Walking through an antibody interface with 3-dehydroquinate dehydratase

A phenylalanine on a helix is the landmark of this site on bacterial 3-dehydroquinate dehydratase, its hydrophobic ring sharing the surface with arginines, histidines and several loops. The binder is an antibody Fv with a heavy chain (HC) and a light chain (LC), each numbered sequentially rather than by an antibody scheme. Every structure and change in binding described here is predicted, not measured.

Target: MKLLIMNGPNLNLLGQREKDIYGERSFDSYLQELKGMFPEVELDYFQSNVEGELINRIHEARGVYNGVILNAGGYTHTSVALADAIGGVQELVPVVEVHISCILAREEFRHISLIAPKCKGSVMGFGLDSYRLAILSFL

Starting design: VH: EVQLVQSGAEVKKPGSSVKVSCKASGYTSDYYVMHWVRQAPGQGLEWIGEIAPLFDKTKYNQKFKDRATLTVDKSTSTAYMELSSLRSEDTAVYYCARSNLLSENPAFDVWGQGTLVTVSS VL: DIQMTQSPSSVSASVGDRVTITCKASQSIGFELAWYQQKPGKSPKLLIYKLFGLASGVPSRFSDSGSGTDFTLTISSLQPEDFATYFCQQQYGGTATFGGGTKVEIK

A model of the two together, with the target as the first chain:
């Protein structure tokens, strides 16, 4: 099974230490832990702050990945275009959305996910463990 | 890199109003939440409210909701906090602070330099 | 509104000491807590948001722990530049509240 983990805006900073700081988790460090937990799953990773790059990467998943795990950050609440891209590939490449926080406990404008209706499902509120739970949903 | 520059110190009489400005400079976008926080002399930090201009949404600390008004002029990248019916206990340094709307990190990562408002008779 | 109770209100310590500051929320906020440093006459500065770790440029002697209602900021080896007031903050539930602050004085 081959899955793509996609992180949207500022998620390159999630758990990330400056290169001169030790002991803190970065997403790259966490990704290595995920690969160790799921040795039978091929996990690829992509991160972009740019809406169009996320859209293009969703399109490129067709014929390559069995599924996508997406944390779109604030594009979750703002991007009709990303939602359309997910909907356009959903028959071939199911997408599971993730959030590190419970978005329903956040600002009112975050309570609506434009992408969720196009996704296979949603996992939120478990911090970095949200990604592990999303991988399990494909197994 | 974004900087927040606030208007200068003000001296006000009880019963009047004050309007503090907070201008963003550097690269700017509509993808932010602007917060206002005050600090009375020798005291802690008190959140007044926030404005998310992209959604035209404001939220106020209940303590201030009848006296505070938050606005943004997008054309000048300037946020405003107006506080009416001033009292001596409103004497404080008023800060603007920003969080990134596109990020799941809600922390206030950019702060203005502060504006001292003194309310005295 | 979620109340944040911070203790101690002040601490006096020597360079090299381990300093621990606690913050208690009136209800569970999960892991969603930030810590700020404020030096005299300056604006607050973000130190840590728990789920994202240390902010840029913050030394590794700063760390945090806890979840739910009880949280701790630790300075593992106090330095002269760490003289400041420290605030915890939550935004769980869409409003922001700060702890009362802890003033750290270096002997």
């Amino acid at each position: 099974m081959k899955l793509l983990i996609m992180n949207g805006p500022n998620l390159n900073l999630l758990g990330q230490r400056e290169k001169d700081i030790y002991g803190e988790r970065s997403f790259d460090s966490y990704l290595q832990e995920l690969k160790g937990m799921f040795p039978e799953v091929e996990l690829d990773y992509f991160q972009s702050n740019v809406e169009g790059e996320l859209i293009n990467r969703i399109h490129e998943a067709r014929g390559v990945y069995n599924g996508v795990i997406l944390n779109a950050g604030g594009y979750t609440h703002t991007s009709v275009a990303l939602a359309d891209a997910i909907g356009g590939v959903q028959e071939l490449v199911p997408v599971v959305e993730v959030h590190i926080s419970c978005i329903l406990a956040r600002e009112e404008f975050r309570h609506i996910s434009l992408i969720a209706p196009k996704c296979k499902g949603s996992v939120m509120g478990f911090g970095l463990d949200s990604y592990r739970l999303a991988i399990l949903s494909f197994l | 890199e974004v900087q927040l520059v606030q208007s200068g110190a003000e001296v006000k009489k009880p019963g009047s109003s004050v309007k503090v400005s907070c201008k963003a400079s550097g690269y700017t976008s509509d993808y932010y939440v602007m917060h206002w926080v005050r600090q009375a002399p020798g005291q802690g930090l008190e959140w007044i409210g926030e404005i998310a201009p992209l959604f035209d949404k404001t939220k106020y600390n209940q303590k201030f909701k009848d006296r505070a008004t938050l606005t943004v002029d997008k054309s000048t990248s300037t946020a405003y906090m107006e506080l009416s019916s001033l009292r001596s206990e409103d004497t404080a340094v008023y800060y603007c602070a920003r969080s990134n709307l596109l990020s799941e990190n809600p922390a206030f990562d950019v702060w203005g330099q502060g504006t001292l408002v003194t309310v005295s008779s | 509104d979620i109340q944040m109770t911070q203790s101690p209100s002040s601490v006096s310590a020597s360079v090299g000491d381990r300093v621990t500051i606690t913050c208690k929320a009136s209800q569970s906020i999960g892991f969603e807590l930030a810590w700020y440093q404020q030096k005299p006459g300056k604006s607050p500065k973000l130190l840590i948001y728990k789920l994202f770790g240390l902010a840029s440029g913050v030394p590794s002697r700063f760390s945090d722990s806890g979840s739910g209602t009880d949280f701790t900021l630790t300075i593992s080896s106090l330095q002269p530049e760490d003289f400041a007031t420290y605030f915890c903050q939550q935004q769980y539930g869409g409003t922001a509240t700060f702890g009362g602050g802890t003033k750290v004085e270096i002997k």

At the outset, HC Val33, Ala52, Phe55 and Leu101 surround target Phe109. The third heavy-chain binding loop, CDR-H3, reaches target Gly74 and His99, while the LC touches target Leu14, Ile100 and Ala105. Each step mutates the template, the best design so far, and is judged against it.

Step 1 changes HC Ala52 to Ile, and with this mutation the predicted hold on the target loosens greatly. The alanine, in CDR-H2, rests against target Phe109; the variant cannot be placed reliably. Perhaps there is no room for a branched side chain. The alanine stays.

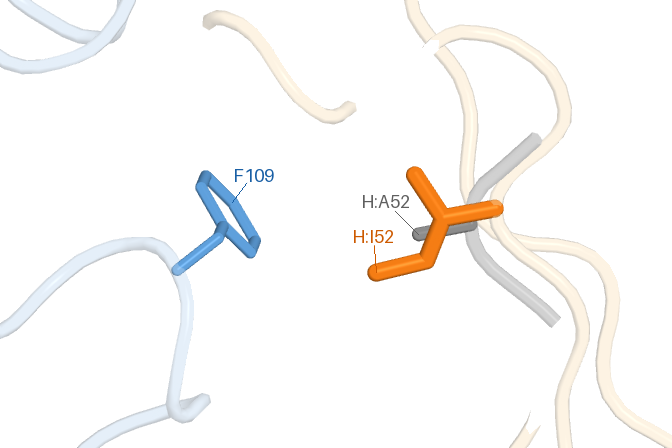
HC Ala52 to Ile beside target Phe109, with the old side chain gray, the new one orange and the target blue. The close-ups each come from a single predicted structure, whose polar contacts are dashed; the description keeps to bonds found in a majority of the models.

In step 2, HC Phe55 to Asn is predicted to weaken binding sharply. This CDR-H2 ring lies against target Thr78 and Phe109, and the asparagine variant finds no convincing binding position. A small polar amide probably cannot replace that broad nonpolar surface, and the mutation is dropped.

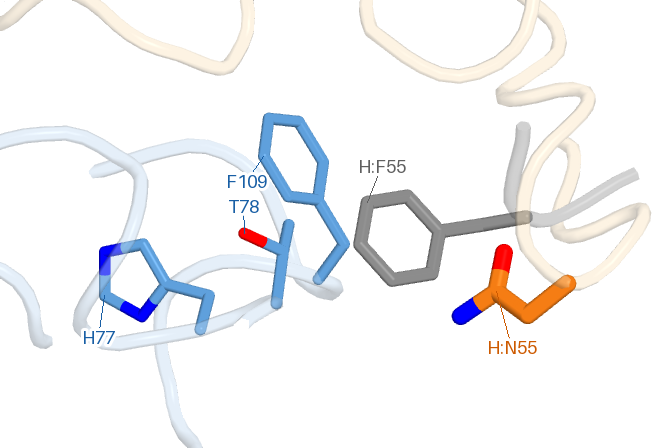
HC Phe55 to Asn, with target His77, Thr78 and Phe109.

Step 3 combines HC Lys57 to Asn, Leu101 to Val and Glu104 to Asp, giving a variant modelled to bind less readily than the template. HC Asn57 gains a hydrogen bond to target Glu108, and HC Val101 keeps the leucine's contacts. In CDR-H3, however, HC Asp104 loses the glutamate's hydrogen bonds to target Asn71, His99 and the Ile100 backbone, bonding instead through its own backbone to target Arg106 as the binder shifts. Aspartate may be a carbon too short, though the combination prevents firm blame. None is kept.

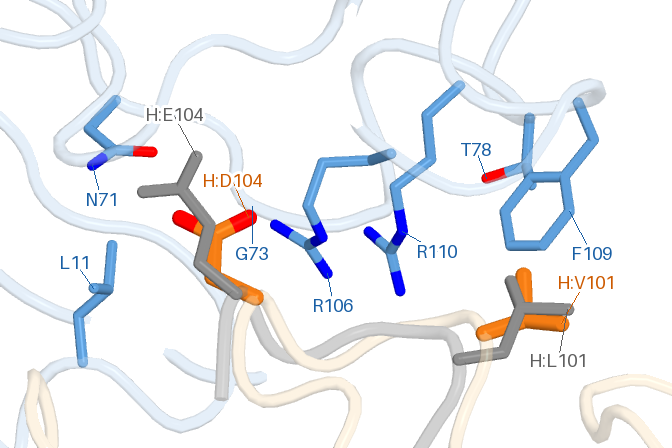
HC Glu104 to Asp and Leu101 to Val, with target Asn71, Arg106, Phe109 and Arg110.

Step 4 assesses HC Phe55 to Leu, whose computed binding is far weaker than the template's. No dependable complex emerges to compare with the ring's packing against target Thr78 and Phe109. Leucine is hydrophobic too, so the ring's size or flatness seems to matter. Phenylalanine remains.

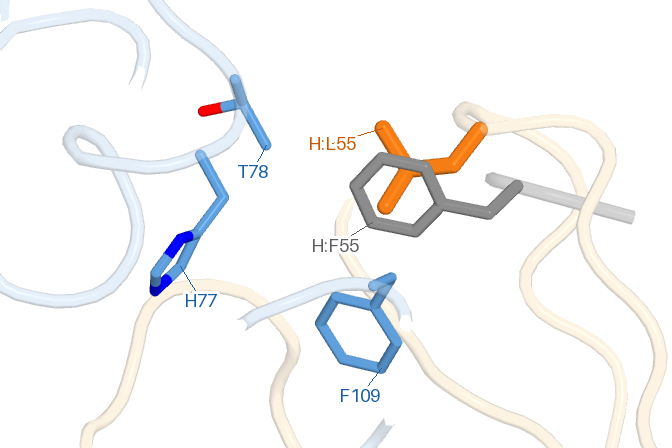
HC Phe55 to Leu, with target His77, Thr78 and Phe109.

In step 5, HC Pro106 to Thr is expected to leave binding about as it is. Threonine preserves this CDR-H3 contact with target Arg106 and adds a hydrogen bond to it. The binder shifts, and HC Glu104 trades its bond to target His99 for bonds to target Ser101. New hydrogen bonds need not pay, since they replace bonds to water. The template stands.

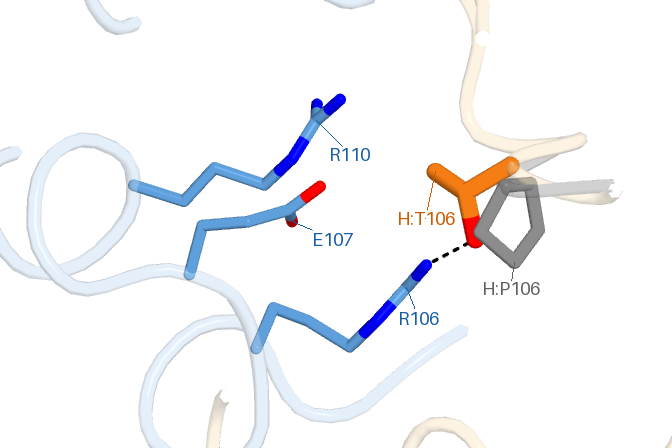
HC Pro106 to Thr, with target Arg106, Glu107 and Arg110.

Step 6 brings HC Leu102 to Ile, HC Glu104 to Pro and LC Tyr92 to Asn, and with these present the modelled grip is much looser. The originals touch target Gly74, His99 and Ala105 respectively, among others; the variant has no trustworthy placement. Proline removes a carboxylate and constrains the backbone, making it a plausible but unproven culprit. All are discarded.

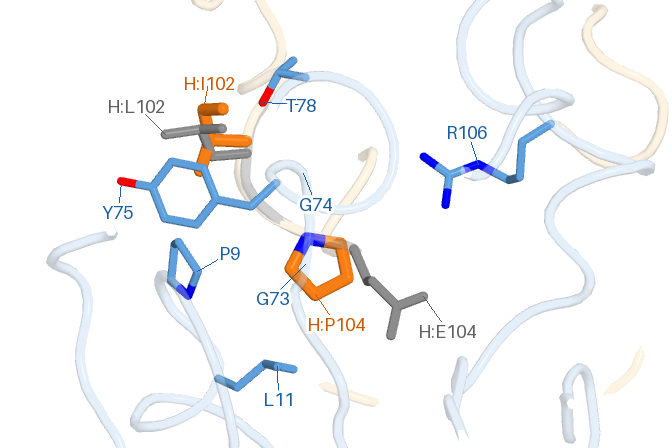
HC Leu102 to Ile and Glu104 to Pro, with target Pro9, Gly74, Tyr75 and Arg106.

In step 7, HC Leu54 to Phe is predicted to strengthen binding. The CDR-H2 leucine only grazes target Thr78, whereas the phenylalanine settles against it as the binder repositions. The larger ring probably fills space left open before. This variant becomes the template.

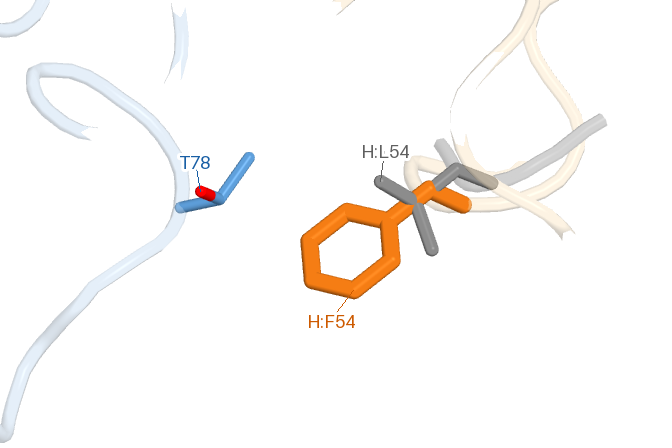
HC Leu54 to Phe, with target Thr78.

Step 8 joins HC Glu50 to Ala, HC Leu102 to Ile and LC Phe52 to Val in a variant computed to bind less readily. The alanine removes a negative charge near target Glu107, and the isoleucine keeps the contacts with target Pro9, Gly74 and Tyr75. But the valine, in CDR-L2, gives up packing against target Leu11, Leu14 and Ile100, and HC Val33 slips off target Phe109. Lost packing may outweigh any relief of repulsion. The template is unchanged.

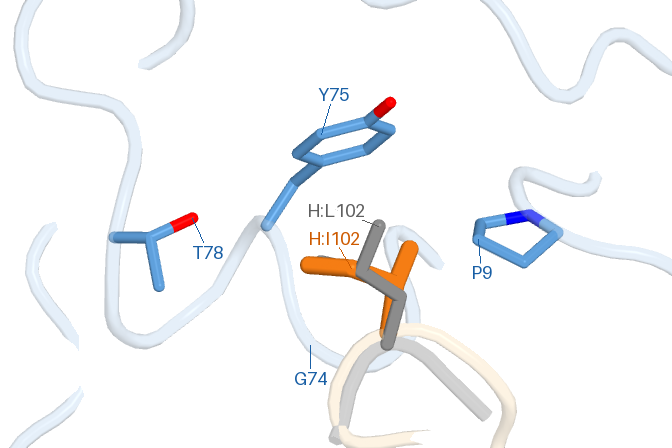
HC Leu102 to Ile, with target Pro9, Gly74, Tyr75 and Thr78.

Step 9 examines LC Gly93 to Met, and its predicted binding is stronger than the template's. By now this CDR-L3 glycine only brushes target Ala105. Methionine lies against that alanine and restores the starting design's backbone hydrogen bond, perhaps because it is less flexible in the backbone than glycine. The binder also shifts, moving HC Glu104's hydrogen bonding from target His99 to Ser101. The mutation is carried forward.

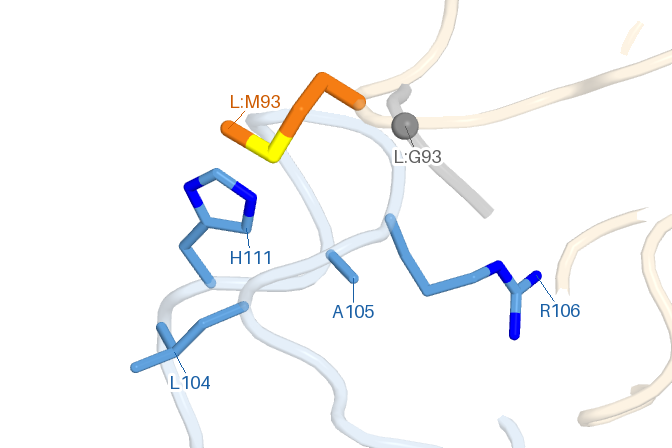
LC Gly93 to Met, with target Leu104, Ala105, Arg106 and His111.

In step 10, HC Ser103 to Tyr, LC Phe52 to Met and LC Met93 to Gly are together expected to make little difference. The tyrosine adds packing against target Pro9 and Asn10, LC Met52 meets target Leu13 and Leu14 instead of Ile100, and LC Asp64 gains a salt bridge to target Arg17. Meanwhile, the glycine largely releases target Ala105. Gains and losses may cancel, and nothing is adopted.

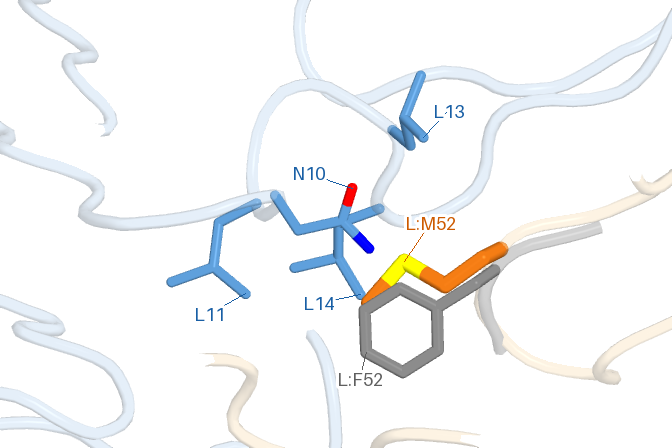
LC Phe52 to Met near target Leu13 and Leu14, with the old binder overlaid on the new pose.

Step 11 introduces HC Glu50 to His, HC Ser103 to Tyr and LC Glu32 to Met, and with these the predicted hold tightens. Histidine removes the like charge near target Glu107 while making little contact itself. Tyrosine covers target Pro9 and Asn10, though the serine's backbone bond to target Arg110 goes. Methionine, in CDR-L1, lies along target Ala105 and Arg106, which the glutamate scarcely reaches. Less repulsion and more packing could both contribute, but no mutation is isolated. All three enter the template.

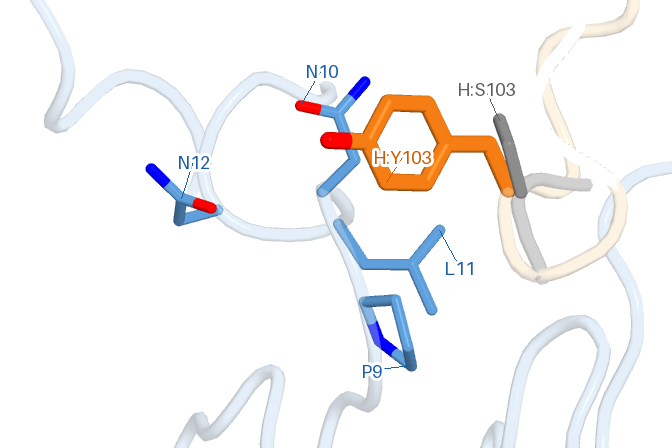
HC Ser103 to Tyr, with target Pro9, Asn10, Leu11 and Asn12.

In step 12, LC Ser56 to Glu is predicted to leave binding essentially unchanged. Neither residue makes lasting contact with the target from this CDR-L2 position, which may explain the indifference to charge. Serine stays.

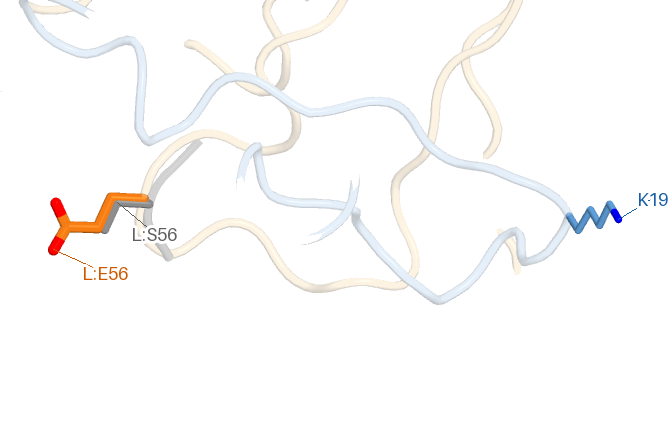
LC Ser56 to Glu, with target Lys19.

Step 13 changes LC Phe31 to Ile, and the variant is modelled to bind about as readily as the template. Neither CDR-L1 side chain engages the target steadily, and some lost packing elsewhere has no evident cost. The mutation is not kept.

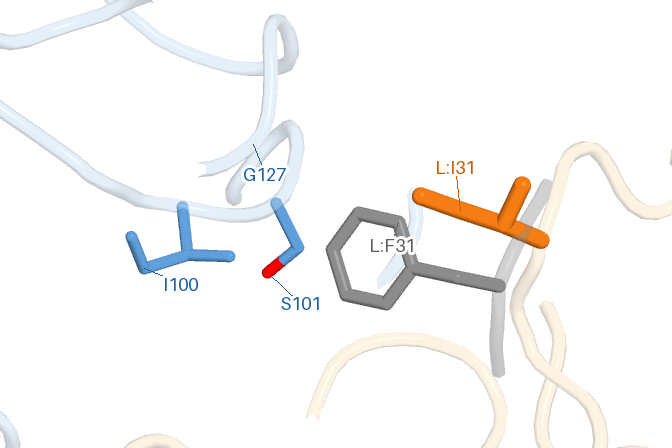
LC Phe31 to Ile, with target Ile100, Ser101 and Gly127.

Step 14 assesses LC Ala55 to Asp, whose computed binding is on par with the template's. Unlike alanine, the aspartate reaches target Leu13, and the backbones of LC Pro59 and Phe62 bond to target Arg17. The contacts do not explain the lack of gain. Alanine remains.

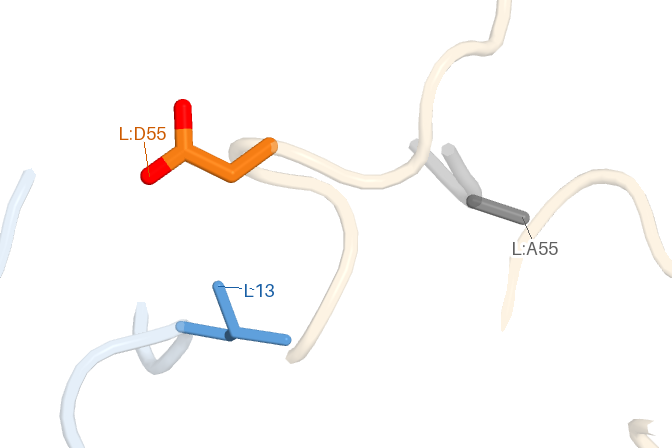
LC Ala55 to Asp near target Leu13, with the old binder overlaid on the new pose.

In step 15, HC Phe55 to Val, LC Phe52 to Ile and LC Ser56 to Thr are expected to weaken binding greatly. The valine still touches target Phe109 but loses His77 and Thr78, while HC Ala52 and Lys57 come off target Phe109. The isoleucine retains target Leu14 and adds a backbone bond to Gly15; the threonine makes no stable contact. Steps 2 and 4 make the missing HC ring the likeliest cause. The set is dropped.

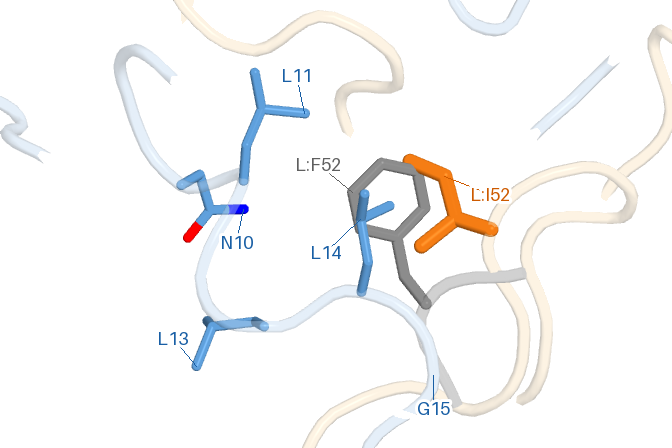
LC Phe52 to Ile, with target Leu11, Leu13, Leu14 and Gly15.

Step 16 changes HC Tyr31 to Phe, and with it the predicted grip holds about steady. Either CDR-H1 ring rests on target Thr78, suggesting that the hydroxyl adds little. The template keeps tyrosine.

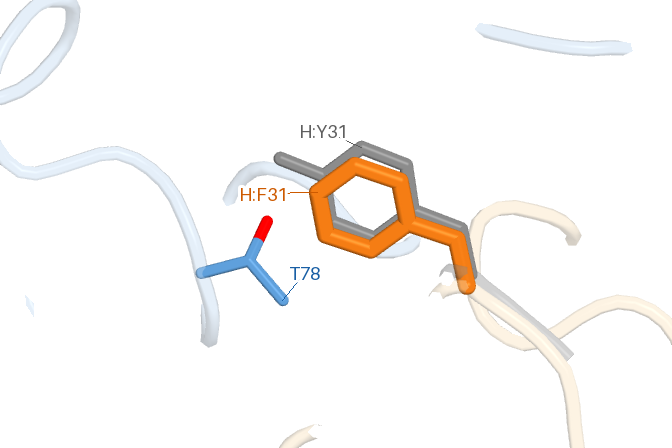
HC Tyr31 to Phe, with target Thr78.

The best design is the one from step 11, predicted to bind far better than the start, with a confidently modelled interface. It carries HC Glu50 to His, Leu54 to Phe and Ser103 to Tyr, plus LC Glu32 to Met and Gly93 to Met.

Final design: VH: EVQLVQSGAEVKKPGSSVKVSCKASGYTSDYYVMHWVRQAPGQGLEWIGHIAPFFDKTKYNQKFKDRATLTVDKSTSTAYMELSSLRSEDTAVYYCARSNLLYENPAFDVWGQGTLVTVSS VL: DIQMTQSPSSVSASVGDRVTITCKASQSIGFMLAWYQQKPGKSPKLLIYKLFGLASGVPSRFSDSGSGTDFTLTISSLQPEDFATYFCQQQYMGTATFGGGTKVEIK

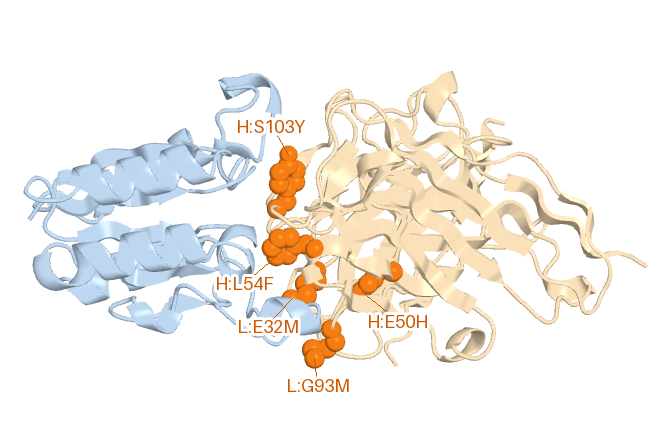
The whole final complex, with the target pale blue, the binder pale orange and side chains that differ from the start as orange spheres.

The predictions favor aromatic cover over target His77, Thr78 and Phe109, supplied by phenylalanines at HC positions 54 and 55, with a small residue at HC 52 and either tested ring at HC 31. In CDR-H3, they favor keeping aliphatic side chains at HC 101 and 102 and a glutamate at HC 104 reaching target Asn71 and the Ile100 backbone, with tyrosine at HC 103 over target Pro9 and Asn10, although these positions are tested only in combinations. Around target Ala105, they favor methionine at LC 93 and possibly LC 32.

They argue most clearly against replacing the HC Phe55 ring or crowding HC position 52. More tentatively, they disfavor shortening HC Glu104, shrinking LC Phe52 to valine beside target Leu14, and leaving a negative charge next to target Glu107.